# Fitting a nanobody to an archaeal methyltransferase

How does a binder grip a patch that mixes charged side chains, aromatic rings and exposed backbone? Charges need partners, rings need cover, and backbone needs hydrogen bonds to replace displaced water. That is the problem posed by the helices and loops of this site on an archaeal putative ribosomal RNA large subunit methyltransferase H.

Target sequence: MIRVVCVGRLKSEFALLQEEYLKRIRGLGKIEVIEVKQDKDILNHIKRGSTYVCDERGKELTSQEFSNLLKEDVNFVIGGPEGFSMDIPGERISFSKMTFSHQLFRIMLLEQIYRGLCILHNHPYPK

Starting nanobody: QVQLQESGGGLVQPGGSLRLSCAASGTILSEVAVGWYRQAPGKERELVASIEPVGYTYYAESVEGRFTISRDNVKNTLYLQMNSLKPEDTAMYYCRDFLNKSWGQGTQVTVSS

Backbone model:
């Protein structure tokens, strides 16, 4: 089971991209995206499995390393535009040292989840 | 409980055609990634073709242009249309539900003169 706990809602154009990636991911694995209004509510939605907090200063992962995180129950946490107002437990991970908007980053995370599931299933990443 | 039942295999001459079917129960094929694998004696199973819920398809290089994967969502059935068959296409063909990690029992395809 993959959980993505996010602060805030997507604008309509990003929500369409999220639904496209969720359809692709759900063909290969179980995923839930949970939107919370405040970062204090994140902990109420973290369940079984390892927790990873998305932070540009976290450990940078390759696609292969990221795919290994998906082998068991996992929680991914994305903060809002202001970041976190409290300490969220979990290992910090990063895709890049660059800073991205939280909306674009959510789409990037979903794409990496889909790619990671393709790796685990030995399913080709579609052209 | 997912059940996958392949049919449509048989003996065919080189250049011939076959259509494989995979009838599914306990899963909705339009909601999962599904595909066809094949296994020749003494070889590993290899992915031949797959189709995703959103309609994206994959074909192994060895069958591209000759095989077509399709799905009938009303009948909950996966198909593999195999044209221009070659002796190297001889194998047991298996249906796979990637999400539930389920296999069918297989259907034999033999291409021989």
């Amino acid at each position: 089971m993959i959980r993505v706990v996010c602060v805030g809602r997507l604008k309509s154009e990003f929500a369409l991209l999220q639904e496209e990636y969720l359809k692709r991911i759900r063909g290969l694995g179980k995923i839930e995206v949970i939107e919370v209004k405040q970062d204090k509510d994140i902990l109420n939605h973290i369940k079984r499995g390892s927790t990873y907090v998305c932070d540009e200063r976290g450990k940078e992962l390759t696609s292969q390393e990221f795919s290994n995180l998906l082998k068991e129950d996992v929680n991914f946490v994305i903060g809002g535009p202001e970041g976190f107002s409290m300490d969220i437990p979990g290992e910090r991970i990063s895709f890049s040292k660059m800073t991205f908007s939280h909306q674009l980053f959510r789409i990037m995370l979903l794409e990496q989840i889909y790619r990671g599931l393709c790796i685990l299933h030995n399913h080709p990443y579609p052209k | 409980q997912v059940q996958l039942q392949e049919s449509g295999g048989g003996l065919v001459q080189p250049g011939g055609s076959l259509r494989l079917s995979c009838a599914a129960s306990g899963t909705i094929l339009s909601e999962v990634a599904v595909g066809w694998y094949r296994q020749a004696p003494g070889k590993e199973r290899e992915l031949v073709a797959s189709i995703e819920p959103v309609g994206y398809t994959y074909y192994a290089e060895s069958v591209e242009g000759r095989f077509t994967i399709s799905r009938d969502n009303v009948k909950n059935t996966l198909y593999l249309q195999m044209n221009s068959l070659k002796p190297e296409d001889t194998a047991m063909y298996y249906c796979r539900d990637f999400l539930n990690k389920s296999w069918g029992q297989g259907t034999q395809v033999t291409v021989s003169s």

Every structure and outcome here comes from computer prediction, with nothing measured at the bench. Numbering runs sequentially along each chain, without an antibody scheme. Mutations always belong to the binder, and each candidate is compared with the working design, the best so far.

## Candidate 1

Problem: Binder S50 hydrogen-bonds to target H123, V54 touches target K23 and R24, and F98 meets target L28, H121 and H123. Could S50A, V54L and F98M loosen the grip?

Solution: Yes, the predicted grip loosens. No reliable pose emerges, so explanations are tentative, but alanine cannot supply serine's side-chain hydrogen bond.

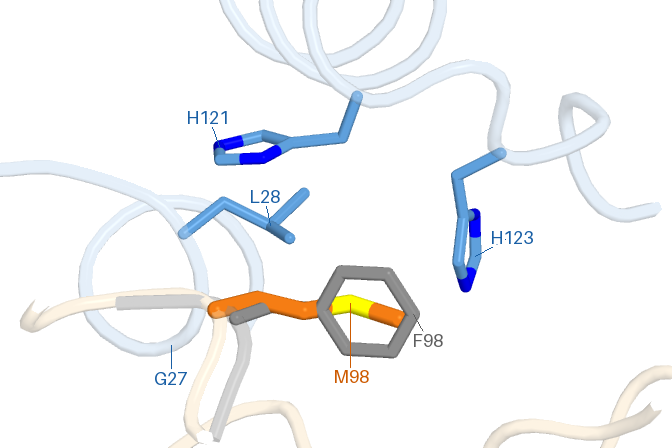
F98M near target G27, L28, H121 and H123, with the old side chain gray, the new one orange and target residues blue. Here and below, any dashes link polar atoms that lie close in one sampled model; the description keeps to bonds found in a majority of the models.

## Candidate 2

Problem: Binder E31 grazes target R26 and G27, P53 rests on G27, and Y56 meets target R24 and P126. Say whether E31F, P53G and Y56G raise binding.

Solution: They lower predicted binding sharply, leaving the pose uncertain. Two glycines may strip away contact surface and make CDR2 too flexible.

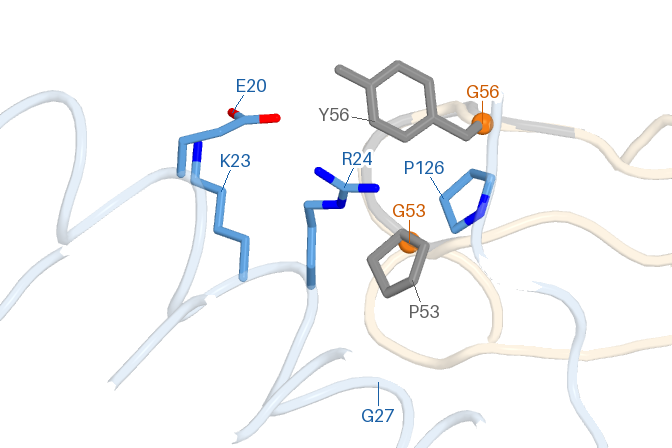
Y56G and P53G laid onto the earlier pose, near target E20, K23, R24, G27 and P126.

## Candidate 3

Problem: Binder E31 skims target R26 and G27, Y58 touches target P124, and L99 covers target L28 and G29. Does E31N with Y58T and L99P outperform the working design?

Solution: No, it is predicted to underperform badly, with no dependable placement. Losing a ring or constraining CDR3 with proline could each contribute.

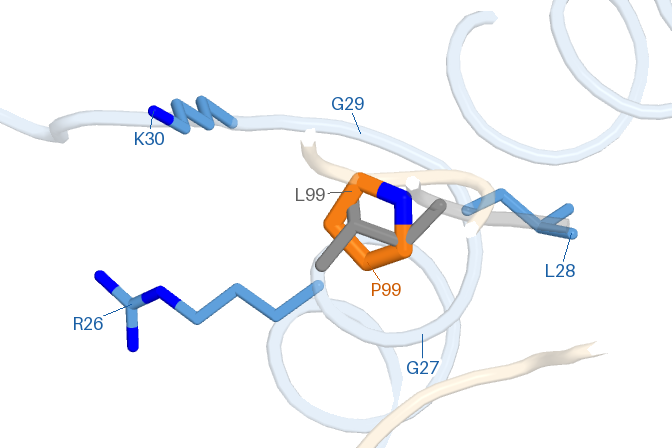
L99P beside target R26 through K30.

## Candidate 4

Problem: Binder A33 touches target G27 and L28, sharing a backbone hydrogen bond with G27, while V54 meets target K23 and R24. Assess whether A33F and V54A damage binding.

Solution: They don't; predicted binding improves greatly, and this becomes the working design. F33 keeps alanine's contacts and adds target Y114, H123 and P126, while A54 touches only K23. Nearby contacts shift, and binder Y56 leaves P126 and gains a hydrogen bond to target E20. The new ring probably fills space that alanine left empty, though both mutations may contribute.

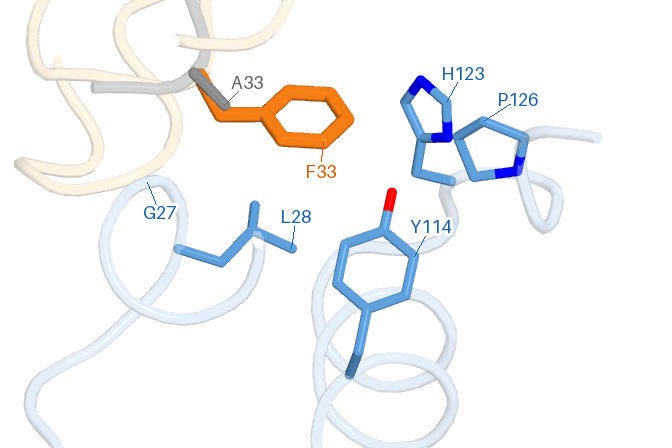
A33F among target G27, L28, Y114, H123 and P126.

## Candidate 5

Problem: Binder F33 lies among target G27, L28, Y114, H123 and P126, A54 touches target K23, and L99 spans target G27 to G29. Could F33Y, A54V and L99F cost some grip?

Solution: Yes, much of it, in the prediction. Y33 gains a hydrogen bond to Y114 and F99 reaches target K30, but Y33 loses P126, V54 finds no lasting partner, and binder Y56 loses its bond to E20. The added bulk may displace CDR2.

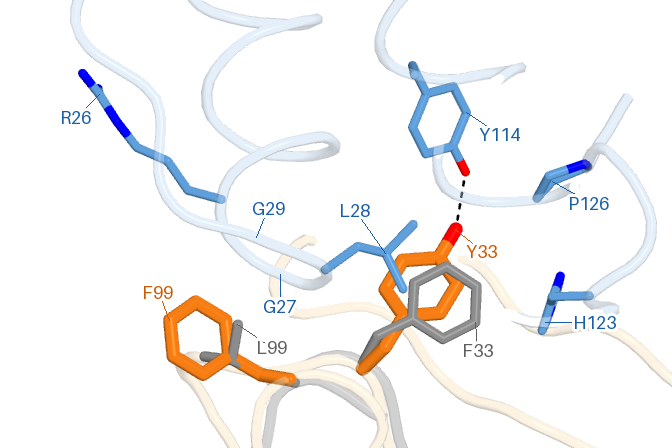
F33Y and L99F with target R26 through G29, Y114, H123 and P126.

## Candidate 6

Problem: Binder S50 bonds to target H123, P53 touches target G27, and L99 covers G27 to G29. Say whether S50H, P53D and L99Q strengthen binding.

Solution: They don't; computed binding falls steeply and the pose is unresolved. Histidine may be too large for serine's place.

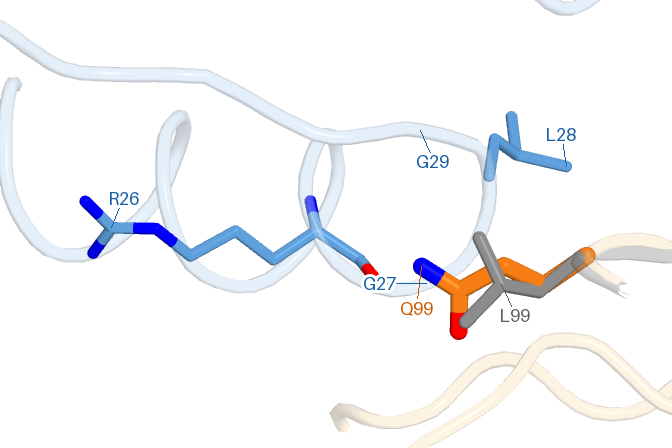
L99Q laid onto the earlier pose, beside target R26 through G29.

## Candidate 7

Problem: Binder Y56 bonds to target E20 and leans on target R24, while L99 lines target G27 to G29. Does Y56K with L99V beat the working design?

Solution: No, it is predicted to trail far behind, without a trustworthy pose. Lysine might suit E20, but it would put positive charge beside R24, and valine shortens the reach of position 99.

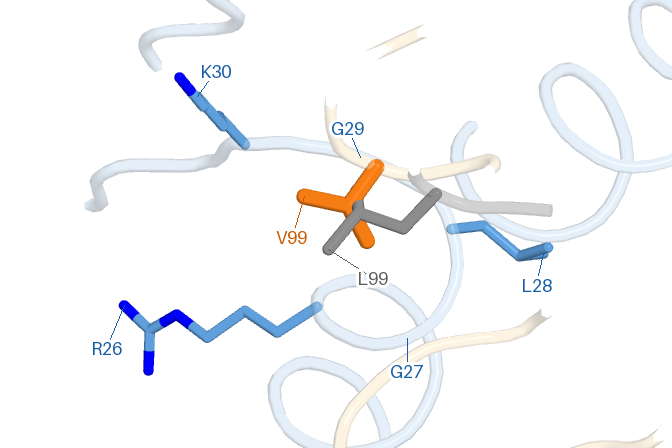
L99V beside target R26 through K30.

## Candidate 8

Problem: Binder K101 only brushes target H121. Assess whether K101I harms binding.

Solution: It does; predicted binding suffers. Isoleucine brushes H121 just as lightly, so the contacts leave the loss unexplained.

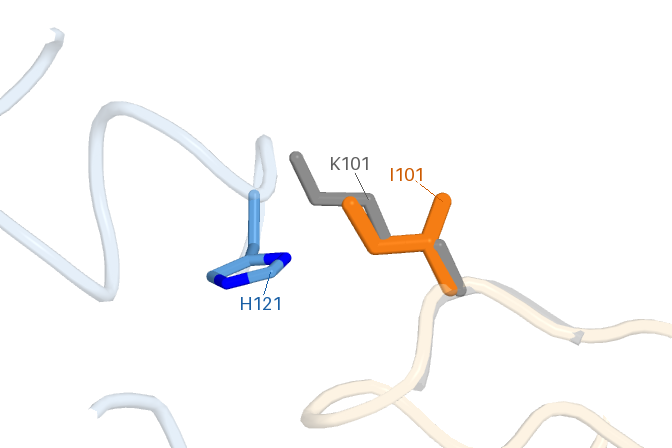
K101I near target H121.

## Candidate 9

Problem: Binder Y56 hydrogen-bonds to target E20 and rests against target R24. Could Y56H weaken the hold?

Solution: Yes, the modelled hold weakens greatly. Histidine keeps both interactions, so the contacts alone don't explain it. Perhaps tyrosine's longer, broader side chain bridges the two charged residues with better geometry.

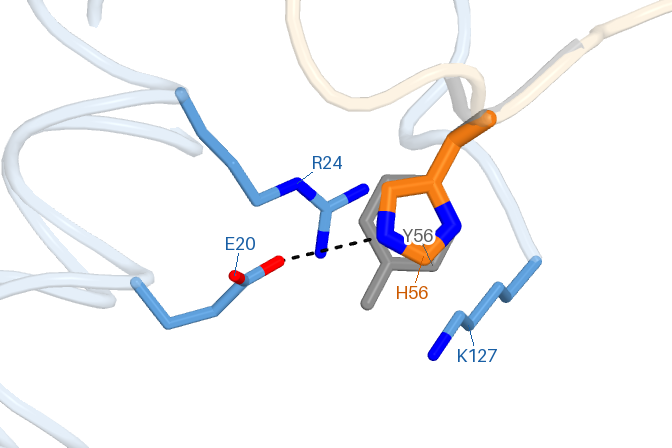
Y56H with target E20, R24 and K127.

## Candidate 10

Problem: Binder P53 touches target G27, F98 meets target L28, H121 and H123, and L99 covers G27 to G29. Say whether P53A, F98L and L99K raise binding.

Solution: They do in the prediction, giving a new working design. A53 shifts to target K23. L98 and K99 keep their predecessors' contacts, with L98 adding a backbone hydrogen bond to H121 and K99 bonding to target R26's backbone. Lysine plausibly suits this spot because its hydrocarbon stem covers the surface while its tip reaches a polar partner, but no mutation can be credited alone.

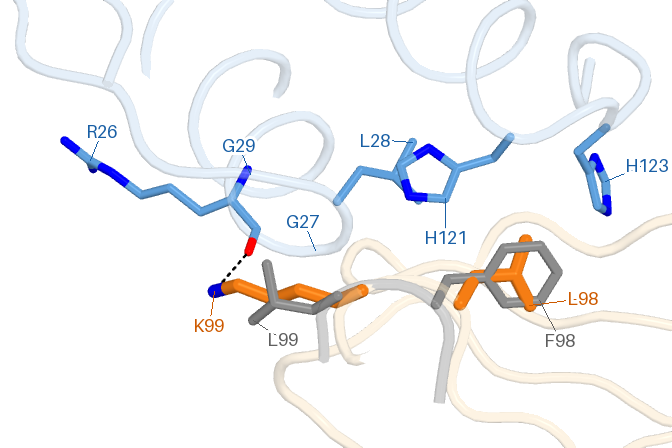
L99K and F98L with target R26 through G29, H121 and H123.

## Candidate 11

Problem: Binder S50 touches and bonds to target H123, and Y58 covers H123 and target P124. Does S50L with Y58D outperform the working design?

Solution: No, its computed performance is far poorer, and its placement is doubtful. Removing both a hydroxyl and a ring probably leaves H123 poorly matched.

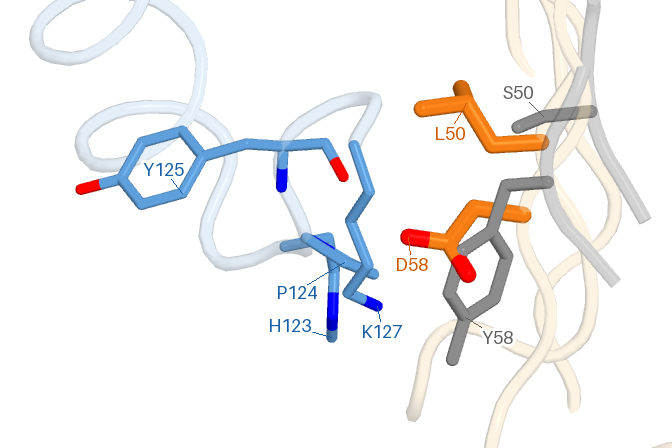
Y58D and S50L near target H123, P124, Y125 and K127.

## Candidate 12

Problem: Binder F33 sits against target L28, Y114, H123 and P126, and A53 touches target K23. Assess whether F33W and A53W damage binding.

Solution: They do; predicted binding suffers severely, and no convincing pose remains. Two tryptophans may need more room than the site offers.

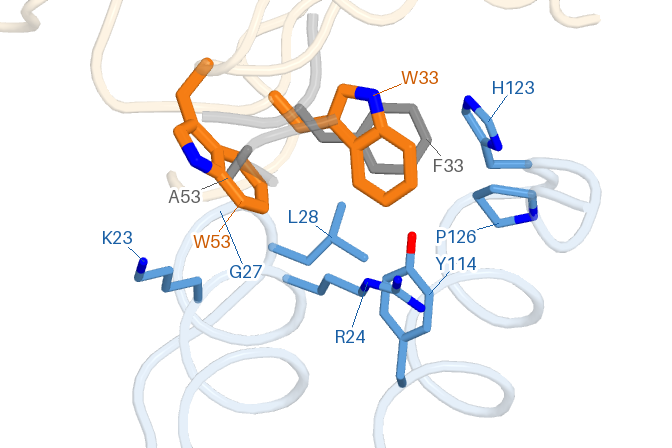
F33W and A53W near target K23, R24, G27, L28, Y114, H123 and P126.

## Candidate 13

Problem: Binder F33 and S50 both meet target H123, one with a ring and one with a hydrogen bond. Could F33Q and S50L cost some grip?

Solution: Yes, the expected grip is far weaker and the pose unsettled. The pair places a polar group among rings and a nonpolar one where a hydrogen bond formed, a likely double mismatch.

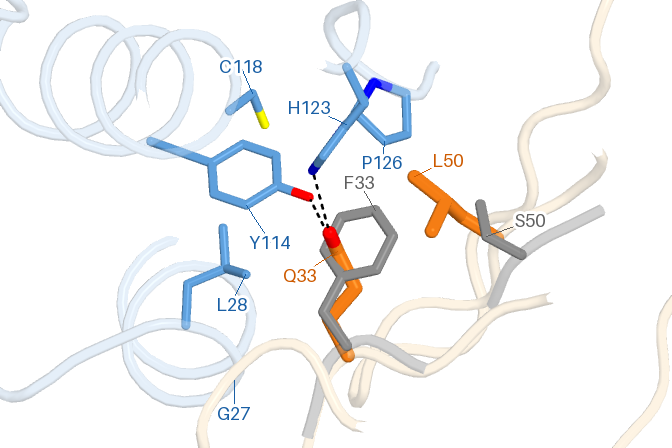
F33Q and S50L near target G27, L28, Y114, C118, H123 and P126.

## Candidate 14

Problem: Binder E52 now forms a salt bridge with target R24 and touches target P126. Say whether E52D raises binding.

Solution: It does, by prediction, and the working design takes it on. D52 keeps the salt bridge and trades P126 for contact and a hydrogen bond with target Y114. Being one carbon shorter apparently lets the acid serve both partners.

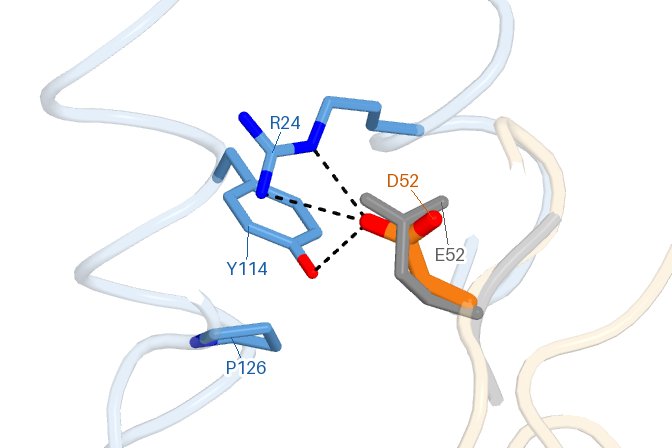
E52D with target R24, Y114 and P126.

## Candidate 15

Problem: Binder F33 meets target L28, Y114, H123 and P126, and A54 touches target R24. Binder L98 contacts L28, H121 and H123, with a backbone bond to H121. Do F33M, A54V and L98Y improve on the working design?

Solution: No, they are predicted to underperform. M33 keeps the same partners and V54 adds target E20 and K23, but Y98 loses the backbone bond. That loss, or methionine's less rigid fit, may outweigh the extra contacts.

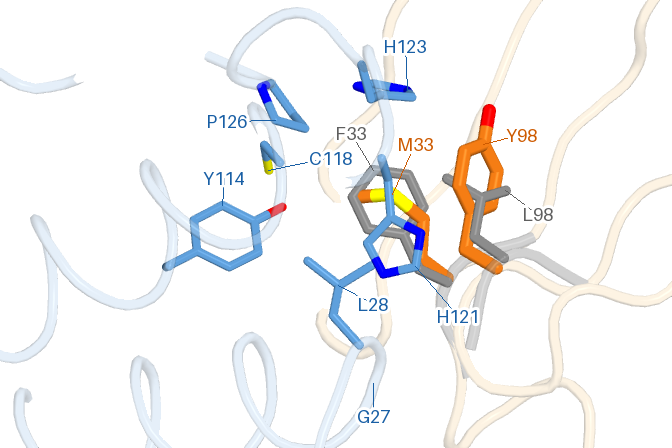
F33M and L98Y with target G27, L28, Y114, C118, H121, H123 and P126.

## Candidate 16

Problem: Binder F33, L98 and K99 all touch target L28, and hydrogen-bond to target G27, H121 and R26 respectively. Assess whether F33P, L98D and K99R hurt binding.

Solution: They do, heavily, in the model, which cannot place the binder with assurance. Proline lacks a backbone NH and may disrupt pairing with G27, while aspartate would bring charge against nonpolar L28.

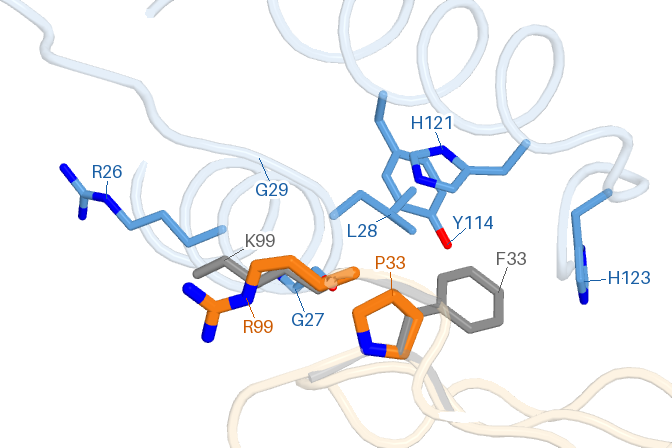
K99R and F33P laid onto the earlier pose, near target R26 through G29, Y114, H121 and H123.

## Candidate 17

Problem: Binder Y58 lies against target H123 and P124. Could Y58F loosen the grip?

Solution: No, the predicted grip stays about as before, and the working design keeps tyrosine. Phenylalanine touches the same pair, suggesting that the ring does the work without the hydroxyl.

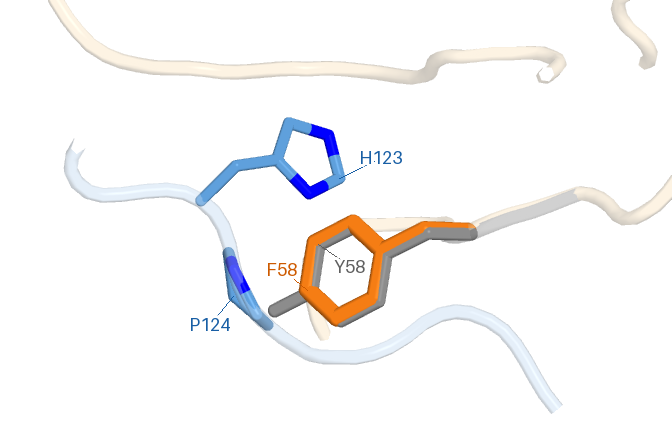
Y58F against target H123 and P124.

## Candidate 18

Problem: Binder E31 makes glancing contact with target R26 and G27. Say whether E31D raises binding.

Solution: It doesn't; computed binding is essentially flat, so E31 stays. Aspartate also grazes target K23, but these contacts seem too light to matter.

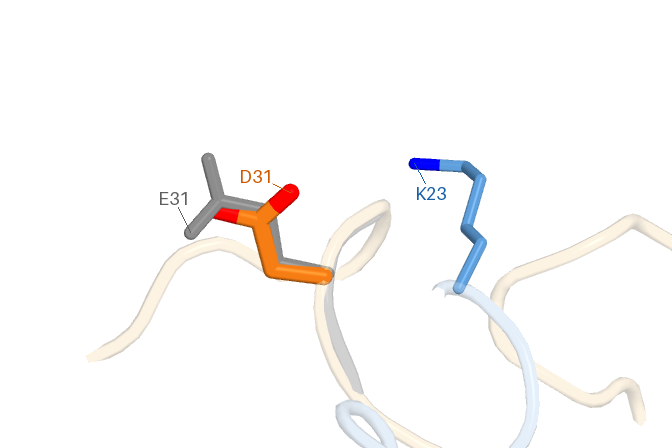
E31D near target K23.

## Candidate 19

Problem: Binder T57 skims target P126 and K127. Does T57I outperform the working design?

Solution: No, predicted performance is on par, and T57 remains. Isoleucine only brushes P126, probably burying little additional surface.

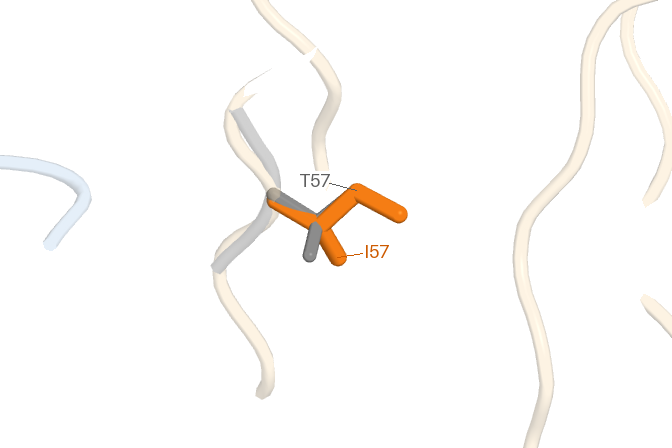
T57I, with no target residue close enough to draw.

## What the target wants

The best design is candidate 14, carrying A33F, E52D, P53A, V54A, F98L and L99K. It has a confidently modelled interface and is predicted to bind far better than the start.

Final nanobody: QVQLQESGGGLVQPGGSLRLSCAASGTILSEVFVGWYRQAPGKERELVASIDAAGYTYYAESVEGRFTISRDNVKNTLYLQMNSLKPEDTAMYYCRDLKNKSWGQGTQVTVSS

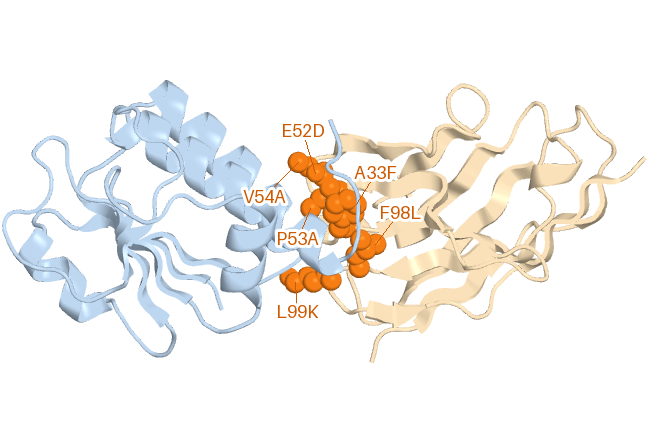
The final complex, with the target pale blue, the binder pale orange and side chains differing from the start as orange spheres.

The predictions favor phenylalanine at binder position 33, nestled among target L28, Y114, H123 and P126 while its backbone pairs with G27. Around target H123 and P124, they favor a small hydrogen-bonding serine at 50 and a ring at 58, either tyrosine or phenylalanine, supported by framework L47.

On the charged side, they favor aspartate at 52, linking target R24 and Y114, and tyrosine at 56, spanning target E20 and R24. Single mutations support both choices. The case for alanines at 53 and 54, leucine at 98 beside target H121, and lysine at 99 along the R26 to G29 backbone rests on grouped mutations and is less certain.

The predictions argue against histidine at 56 and isoleucine at 101, even though the contacts persist. More tentatively, they discourage replacing S50, removing the rings at 56 or 58, crowding 33, 53 or 54, and putting proline at 33 or 99.